Fitting a nanobody to a mobilization protein

How can a binder grip a surface where charged and polar side chains mingle with nonpolar ones? Covering a polar group costs it its water, so close packing has to be balanced with hydrogen bonds and salt bridges. That is the problem posed by this site, formed from helices and loops of a Solidesulfovibrio mobilization protein.

Target sequence: MTTPARIDRLKAKKEEIEKQLAELEAREKSKARKEDNRLKVLIGAGILADAKIRPELAGEVQKILDRAITAKRDRDFLQEKGWLPRQPTTGNREEK

Starting nanobody: QVQLQESGGGLVQAGGSLRLSCAASGTISSINVAGWYRQAPGKERELVAGISSDGDTVYADSVKSRFTISRDNAKNTVYLQMNSLKPEDTAVYYCAAILSRLGGGPYWGQGTQVTVSS

Co-folded model of the target and the binder:
């Protein structure tokens, strides 16, 4: 086997290994994302099961959402579902 | 402006019954999650009963089977039927609710005194 042929063979193997590594990394990232989403769903479901029958907890959840959810699309959805007021209160006036 | 208005409290003998009512005024918003709390002298306020917009309920163990929470959405009103009253039920009873489309919740009533004599 000539030196140029050995170089070409090593380059092809390197490209194959890099492709396999990228595929494994993508699968691991997807698994992590799915696990994170499941965690959020479970925490949300647990909190909401109590908040729907406990007015004080419902109020605290609404305060958290009002501060944390900023995208208009998401705020409109929460308003439609009764978790945010029709007229937002953030950035307007503070009362202590 | 927006107020929860409680009624139906008073003095009753042990074994008796009372029905508390809580109506939202100053708003067209419907009552969403609502509940009754009570506070006896020297004790912390506790949830007595809660009700969801779908009608699901929860009760404190001390009142289970004796008290019933209910709602009338057409009247925007929540009720607490209290049967087989005991002196230990003596407290100020407060209505609390989240109102649909309104922030700043929960809104609270001013409280109504329930006194159960032996």
């Amino acid at each position: 086997m000539t030196t140029p042929a050995r170089i070409d063979r090593l380059k092809a193997k390197k490209e194959e290994i890099e492709k396999q590594l990228a595929e494994l990394e993508a699968r691991e990232k997807s698994k992590a994302r799915k696990e994170d989403n499941r965690l959020k769903v479970l925490i949300g479901a647990g909190i909401l099961a109590d908040a729907k029958i406990r007015p004080e907890l419902a109020g605290e959840v609404q305060k958290i959402l009002d501060r944390a959810i900023t995208a208009k699309r998401d705020r409109d959805f929460l308003q439609e579902k009764g978790w945010l007021p029709r007229q937002p209160t953030t950035g307007n006036r503070e009362e202590k | 402006q927006v107020q929860l208005q409680e009624s139906g409290g008073g003095l009753v003998q042990a074994g008796g019954s009372l029905r508390l009512s809580c109506a939202a005024s100053g708003t067209i918003s419907s009552i969403n999650v609502a509940g009754w709390y009570r506070q006896a002298p020297g004790k912390e306020r506790e949830l007595v009963a809660g009700i969801s917009s779908d009608g699901d309920t929860v009760y404190a163990d001390s009142v289970k089977s004796r008290f019933t929470i209910s709602r009338d959405n057409a009247k925007n009103t929540v009720y607490l039927q209290m049967n087989s009253l005991k002196p230990e039920d003596t407290a100020v009873y407060y209505c609390a609710a989240i109102l649909s489309r309104l922030g700043g919740g929960p809104y609270w009533g001013q409280g109504t005194q329930v006194t159960v004599s032996s």

All structures and outcomes here come from a structure prediction model rather than measurement, and real binding may differ. Residues are numbered sequentially along each chain, not by an antibody scheme. Each mutant is made from, and compared with, the best design so far, called the template. Every change is in the nanobody, whose binding loops are CDR1, CDR2 and CDR3.

1. Q: What happens with alanine in place of Val58 in CDR2 and tyrosine in place of Ser100 in CDR3? A: The mutant is predicted to bind more tightly and becomes the template. Alanine keeps valine's contact with target Ile53. Serine had no lasting partner, whereas tyrosine lies against target Gly82. A glycine leaves backbone exposed for a flat ring to cover, which may explain the gain, though neither change is tested alone.

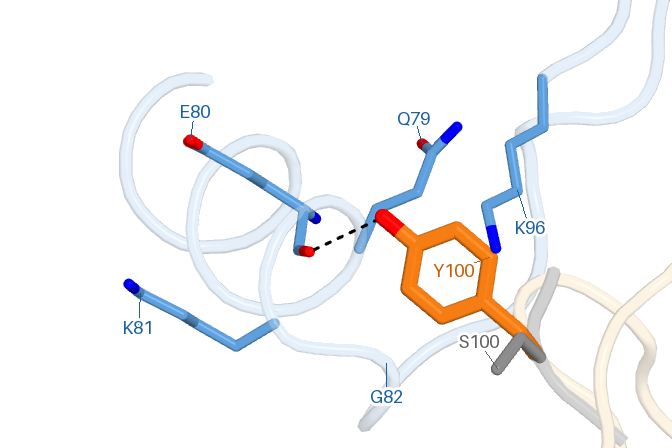
Tyrosine in place of Ser100 near target Glu80, Lys81 and Gly82, with the old side chain gray, the new one orange and the target's residues blue. In every panel, a dashed line is a polar contact in that particular model; only those that persist from model to model count as bonds in the text.

2. Q: What about histidine in place of Val33 in CDR1, with glycine in place of Leu102 in CDR3? A: This pair is predicted to impair binding severely. Valine sat against target Lys52 through Pro55 and Ala58, while leucine only grazed target Pro85. The mutant has no reliable modelled placement, so the contacts cannot show which change matters.

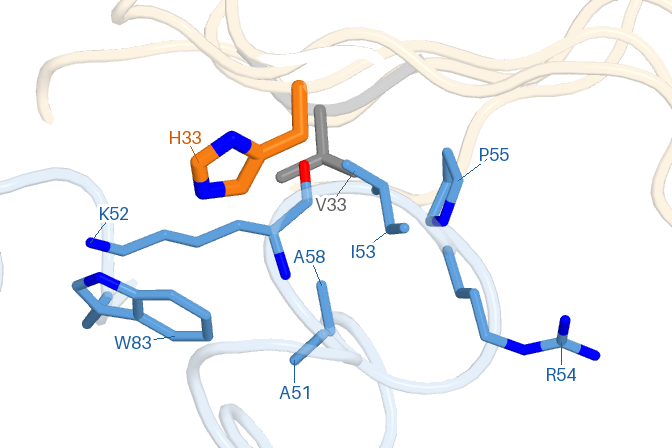
Histidine in place of Val33, beside target Lys52, Ile53, Arg54, Pro55 and Trp83.

3. Q: How does glycine in place of Leu102 fare alone? A: It is computed to be unfavorable, though less so than the pair. The backbones of Gly102 and Arg101 now hydrogen-bond to the backbone of target Gln79. However, Arg101 leaves target Arg86, losing packing along with a like-charge encounter, and Val33 leaves target Ala58. Flexible glycine may let the loop settle in a less useful position.

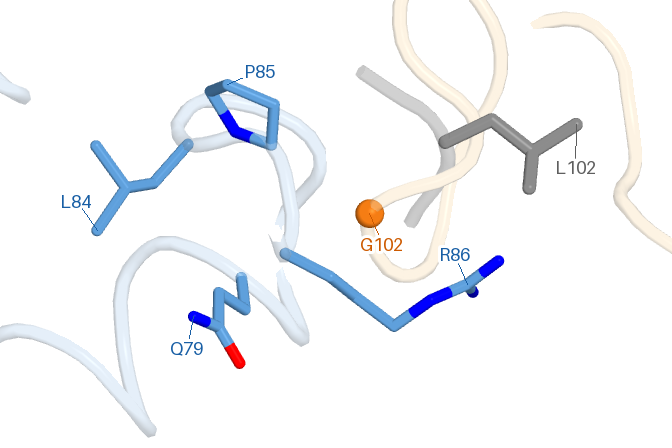
Glycine in place of Leu102 near target Gln79, Pro85 and Arg86, with the old binder overlaid on the new pose.

4. Q: What follows from methionine in place of Ala96 and leucine in place of Ile98, both in CDR3? A: Affinity is expected to fall sharply, and the model finds no dependable complex. Alanine rested on target Pro55, and isoleucine on target Ala58 and Gln62. A longer side chain or different branching could upset that fit.

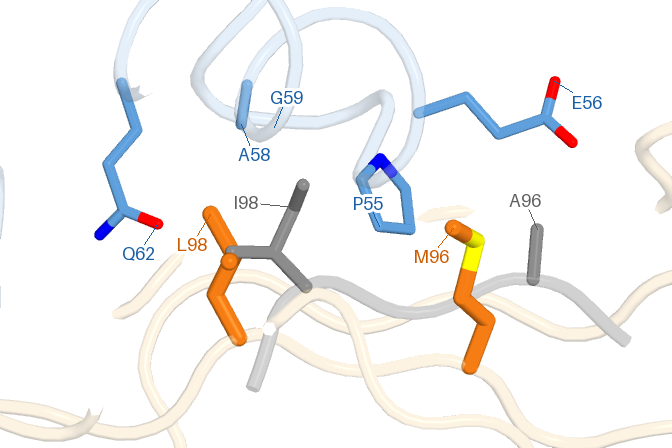
Methionine in place of Ala96 and leucine in place of Ile98, near target Pro55, Ala58 and Gln62.

5. Q: And isoleucine in place of Gly35 in CDR1, with valine in place of Ala96? A: The mutant is predicted to bind far more weakly, with no trustworthy pose. Glycine just reached target Pro55, and alanine lay against it. Both changes add branched bulk around the same rigid ring, so crowding is plausible.

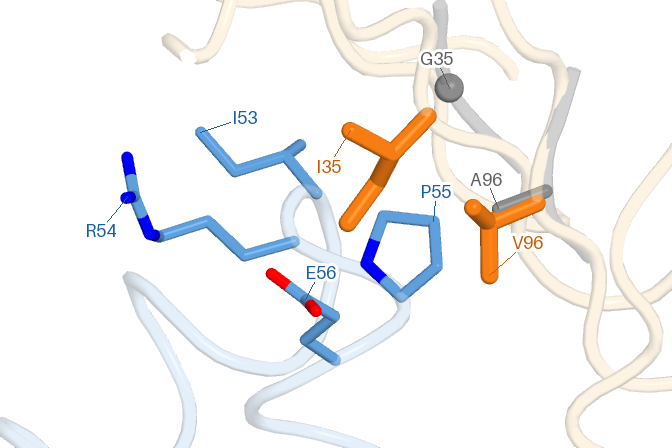
Isoleucine in place of Gly35 and valine in place of Ala96, overlaid on the template's pose near target Arg54, Pro55 and Glu56.

6. Q: What does leucine in place of Gly35 do by itself? A: It is computed to be highly unfavorable, again leaving the placement uncertain. This isolates position 35. Glycine's faint contact with target Pro55 apparently marks space the target needs, rather than a cavity to fill.

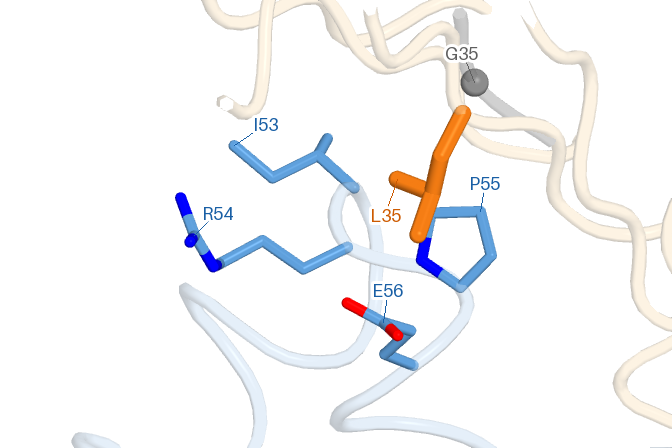
Leucine in place of Gly35, overlaid on the template's pose beside target Ile53 through Glu56.

7. Q: How does CDR3 respond to valine in place of both Ile98 and Tyr100? A: The changes are expected to reduce affinity. Val98 keeps target Ala58 and meets target Pro55, but no longer reaches target Gln62. Val100 only skims target Gly82, Leu84 and Pro85, where tyrosine covered Gly82. Shorter reach at either position could be responsible.

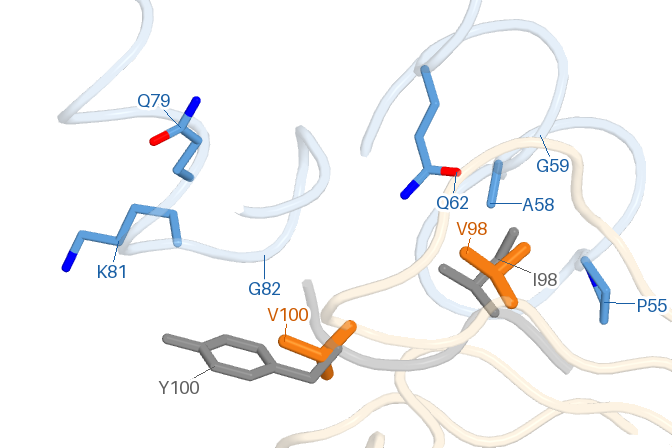
Valine in place of Ile98 and Tyr100, near target Pro55, Ala58, Gln62 and Gly82.

8. Q: What is the effect of serine in place of Gly103 in CDR3? A: Predicted binding is essentially unchanged, and the template stays. Serine makes fuller contact with target Pro85 than glycine did, but a small polar group probably gains little against a nonpolar ring.

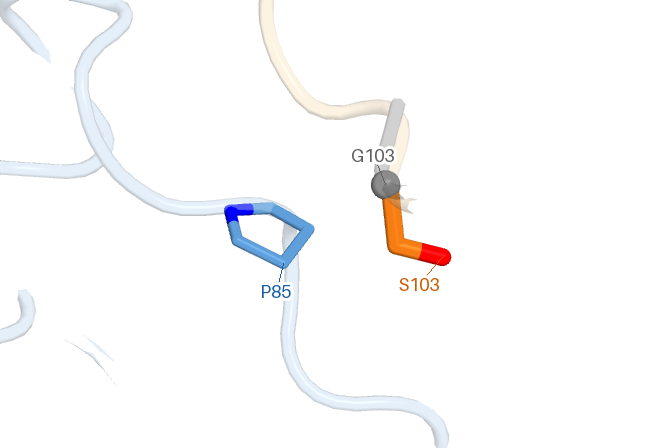
Serine in place of Gly103, next to target Pro85.

9. Q: What about leucine in place of Gly104, also in CDR3? A: It is predicted to improve binding and is carried forward. Glycine had no persistent contact, while leucine nestles against target Gln62, Asp66 and Pro85, and the backbone of Gly105 gains a hydrogen bond to target Gln62. Newly buried surface and an anchored loop seem to outweigh the losses: Asn32's hydrogen bond to target Gly82, Val33's contact with target Ala58 and Pro106's with target Glu56.

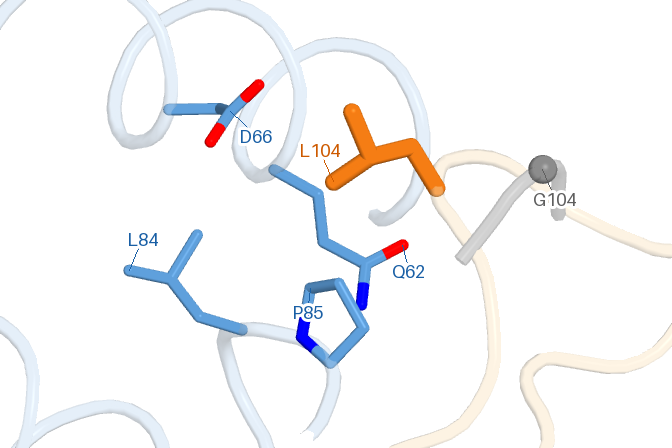
Leucine in place of Gly104, among target Gln62, Asp66, Leu84 and Pro85.

10. Q: What comes of glutamine in place of Leu104 and methionine in place of Gly105 in CDR3? A: Much weaker binding is predicted. Glutamine still touches target Asp66 and Pro85 and hydrogen-bonds to Asp66, but gives up target Gln62. Methionine leans on target Lys63, and the backbone bond from position 105 to Gln62 disappears. Asn32 regains its bond to target Gly82, yet the new bonds apparently cannot replace the hold on Gln62.

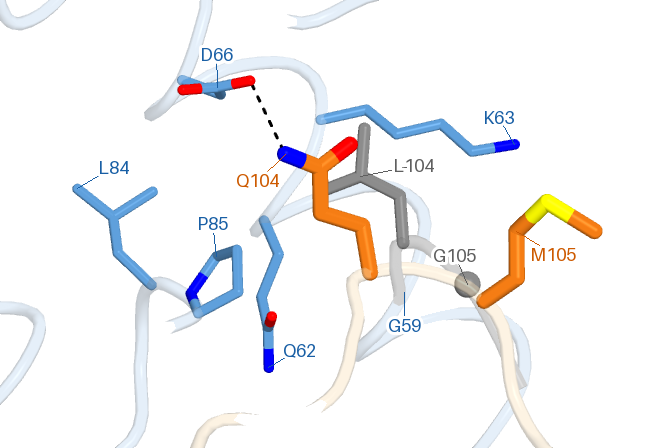
Glutamine in place of Leu104 and methionine in place of Gly105, near target Gln62, Lys63, Asp66 and Pro85.

11. Q: How does valine in place of Ala58 fare alongside leucine in place of Tyr100? A: The pair is predicted to impair binding. Either residue at 58 contacts target Ile53. Leucine still covers target Gly82 but has no hydroxyl for the hydrogen bond that tyrosine makes, in this template, to the backbone of target Glu80. Ser52 also loses target Lys52, and Arg101 its backbone bond with target Arg86. Losing tyrosine is a plausible cause, though it is not isolated.

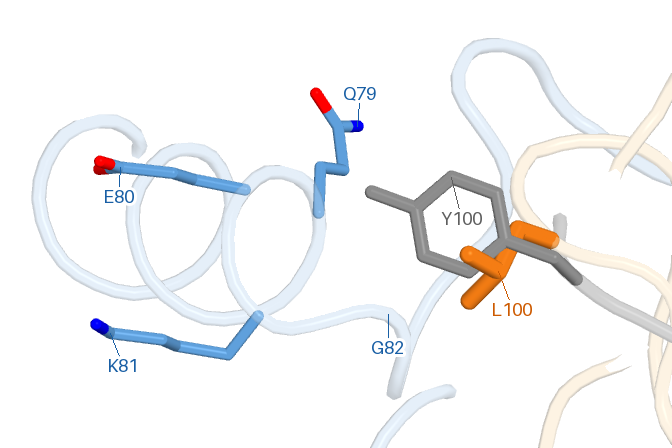
Leucine in place of Tyr100, beside target Gln79, Glu80, Lys81 and Gly82.

12. Q: What happens in CDR2 with proline in place of Gly50 and arginine in place of Ser52? A: A steep drop in affinity is expected, and no credible pose emerges. Glycine brushed target Ile53, and serine lay against target Lys52. Proline could distort the strand, while arginine brings bulk and positive charge toward a lysine.

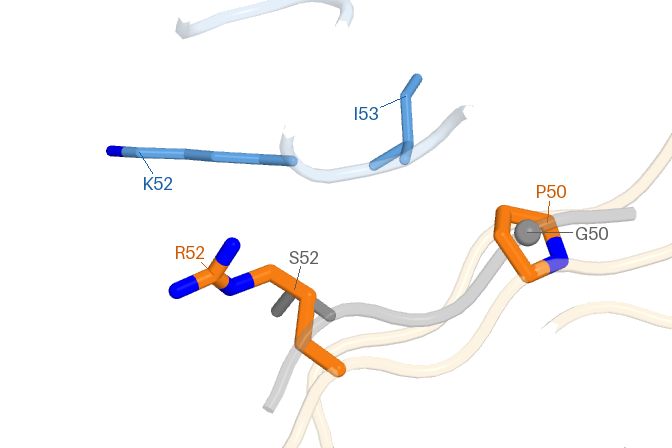
Proline in place of Gly50 and arginine in place of Ser52, near target Lys52 and Ile53.

13. Q: What does leucine in place of Gly105 do alone? A: It is computed to be strongly unfavorable. Leucine meets target Lys63 and Asn32 bonds to target Gly82, but both the backbone bond at 105 and Ile98's contact with target Gln62 vanish. A side chain here seems to keep CDR3 from lying close to the helix.

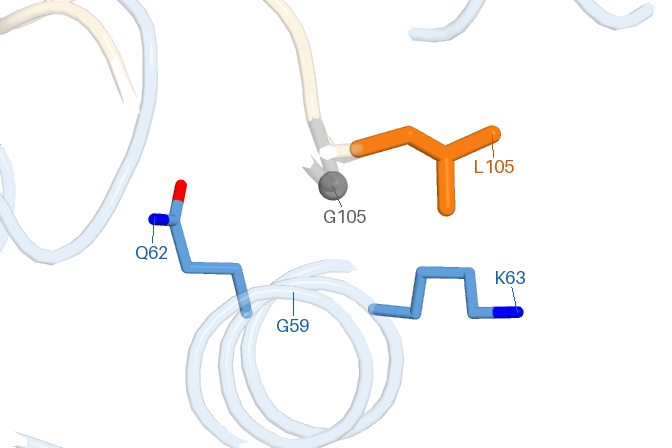
Leucine in place of Gly105, near target Gly59, Gln62 and Lys63.

14. Q: What about glutamate in place of Val33 and isoleucine in place of Gly35, both in CDR1? A: This mutant is predicted to bind much more weakly and cannot be placed with confidence. Valine's neighbors included target Lys52 and Arg54, which might suit an acid. But bulk at 35, beside target Pro55, could explain the result by itself, so little is learned about glutamate.

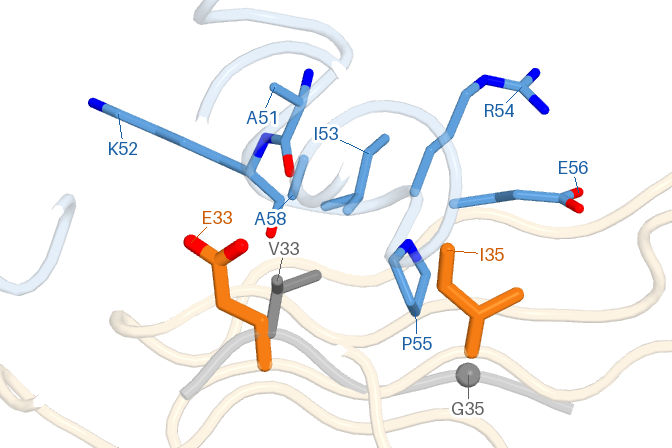
Glutamate in place of Val33 and isoleucine in place of Gly35, overlaid on the template's pose near target Lys52, Arg54 and Pro55.

15. Q: And proline in place of Gly50, with asparagine in place of Gly105? A: Together they are expected to reduce affinity greatly, with no convincing complex. One glycine lay near target Ile53, and the other bonded to target Gln62. Either may be needed for its small size or backbone freedom.

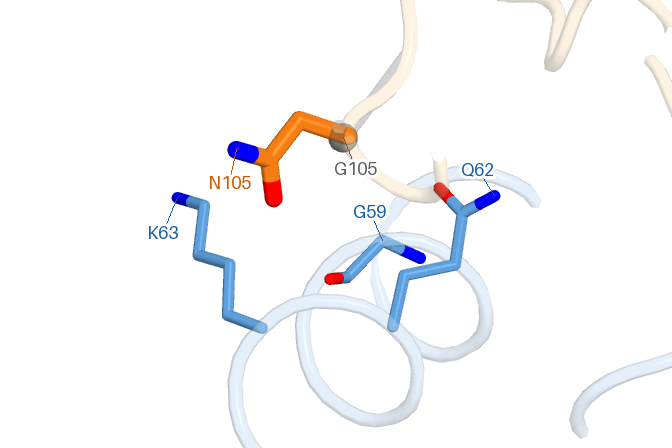
Asparagine in place of Gly105, overlaid on the template's pose near target Gly59, Gln62 and Lys63.

16. Q: What results from histidine in place of Val33 with alanine in place of Pro106 in CDR3? A: The combination is predicted to improve binding and becomes the template. Histidine keeps target Lys52 and trades target Ile53 through Pro55 for Trp83, a suitable partner for a ring. Alanine only brushes target Pro55, Glu56 and Gly59, where proline pressed on Pro55. Asn32 recovers its bond to target Gly82, while Tyr37 loses packing on target Glu56. Neither change can take sole credit, and the contrast with mutant 2 suggests that histidine's value depends on the accompanying CDR3.

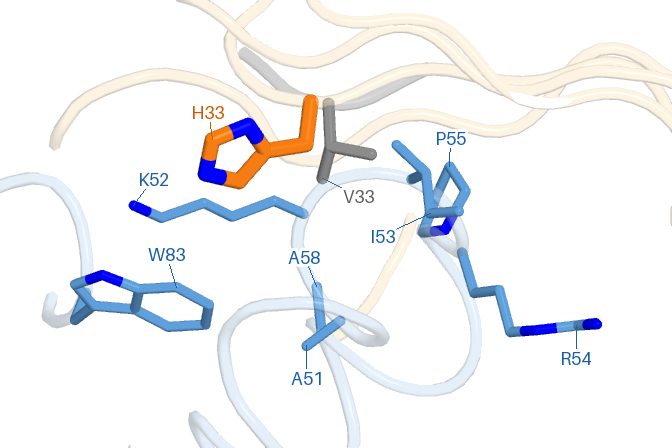
Histidine in place of Val33, with target Lys52, Pro55 and Trp83 nearby.

17. Q: What does arginine in place of Ser30 in CDR1 do? A: It is expected to leave affinity about the same and is not kept. Neither residue makes lasting contact with the target, so the added charge presumably stays in water.

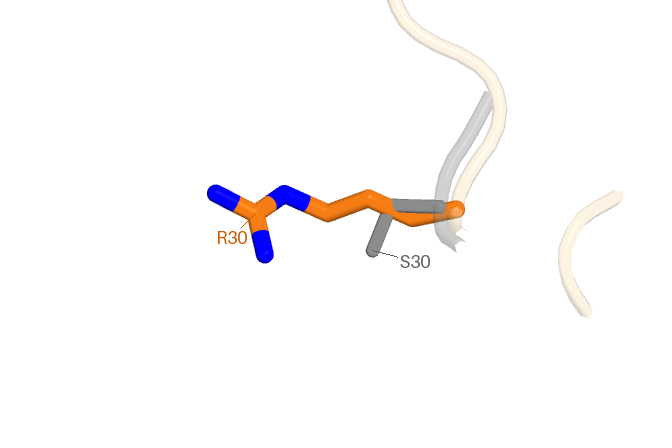
Arginine in place of Ser30, with no target residue close enough to be drawn.

18. Q: How does lysine in place of Gly105 fare? A: It is predicted to impair binding heavily. Lysine merely grazes target Gly59, and both position 105 and Ile98 lose target Gln62. The bonds from Tyr37 to target Glu56 and Tyr100 to target Glu80 also go. Ile98 gains target Pro55, and target Lys52 gains a backbone bond from His33 and a salt bridge with Asp56. The binder appears to shift without recouping its losses.

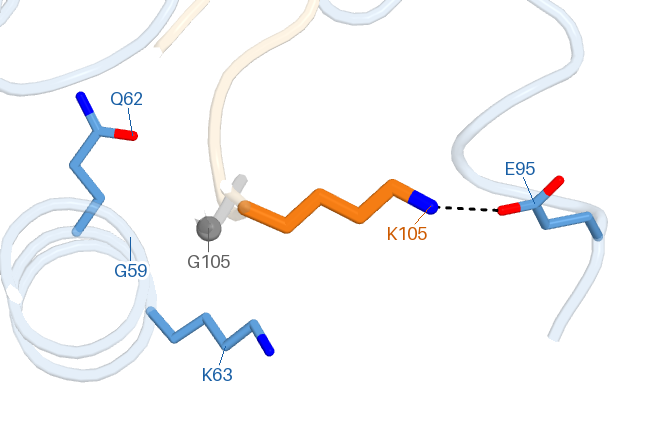
Lysine in place of Gly105, near target Gly59, Gln62 and Lys63.

19. Q: What about leucine in place of Gly50, with serine in place of Gly103? A: The pair is computed to be very unfavorable, and its pose is unresolved. Gly50 lightly touched target Ile53, and Gly103 target Gln62 and Pro85. Since serine at 103 was neutral in an earlier template, crowding by Leu50 is the likelier cause.

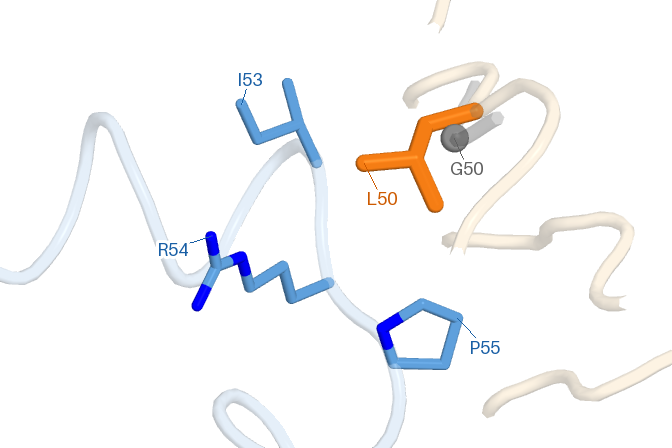
Leucine in place of Gly50, near target Ile53, Arg54 and Pro55.

The best design overall is mutant 16, which differs from the start by His33, Ala58, Tyr100, Leu104 and Ala106. It is predicted to bind far more tightly than the starting nanobody, with moderate confidence in the modelled interface.

Final nanobody: QVQLQESGGGLVQAGGSLRLSCAASGTISSINHAGWYRQAPGKERELVAGISSDGDTAYADSVKSRFTISRDNAKNTVYLQMNSLKPEDTAVYYCAAILYRLGLGAYWGQGTQVTVSS

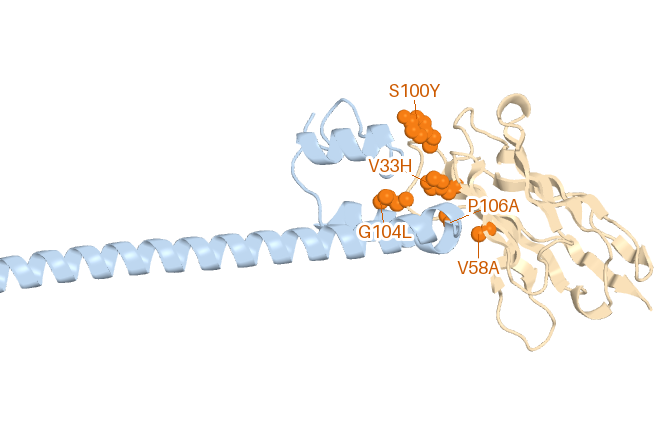
The whole final complex, with the target pale blue, the binder pale orange and the side chains that differ from the start as orange spheres.

What does this target want from a binder? The predictions favor a close fit around target Ile53 through Glu56, with glycine at binder positions 35 and 50 and small Ala96 beside them. The framework helps, although it was never varied: Tyr37 meets target Pro55 and bonds to the backbone of Glu56, Arg45 forms a salt bridge with Glu56, Trp108 rests against it, and Leu47 lies on target Arg54.

Around target Gln62, they favor nonpolar reach from Ile98 and Leu104, with glycine at 105 supplying a backbone hydrogen bond. On the target's stretch from Gln79 to Arg86, the favored design offers a ring and hydroxyl at 100, an arginine at 101 that pairs with Glu80, and Asn32 bonded to Gly82. His33, accompanied by Ala106, reaches Trp83.

The predictions argue against bulk at 35 and 105, probably also at 50 and 96, and against glycine at 102. An added contact or hydrogen bond is of little expected value if it comes at the cost of the hold on target Gln62.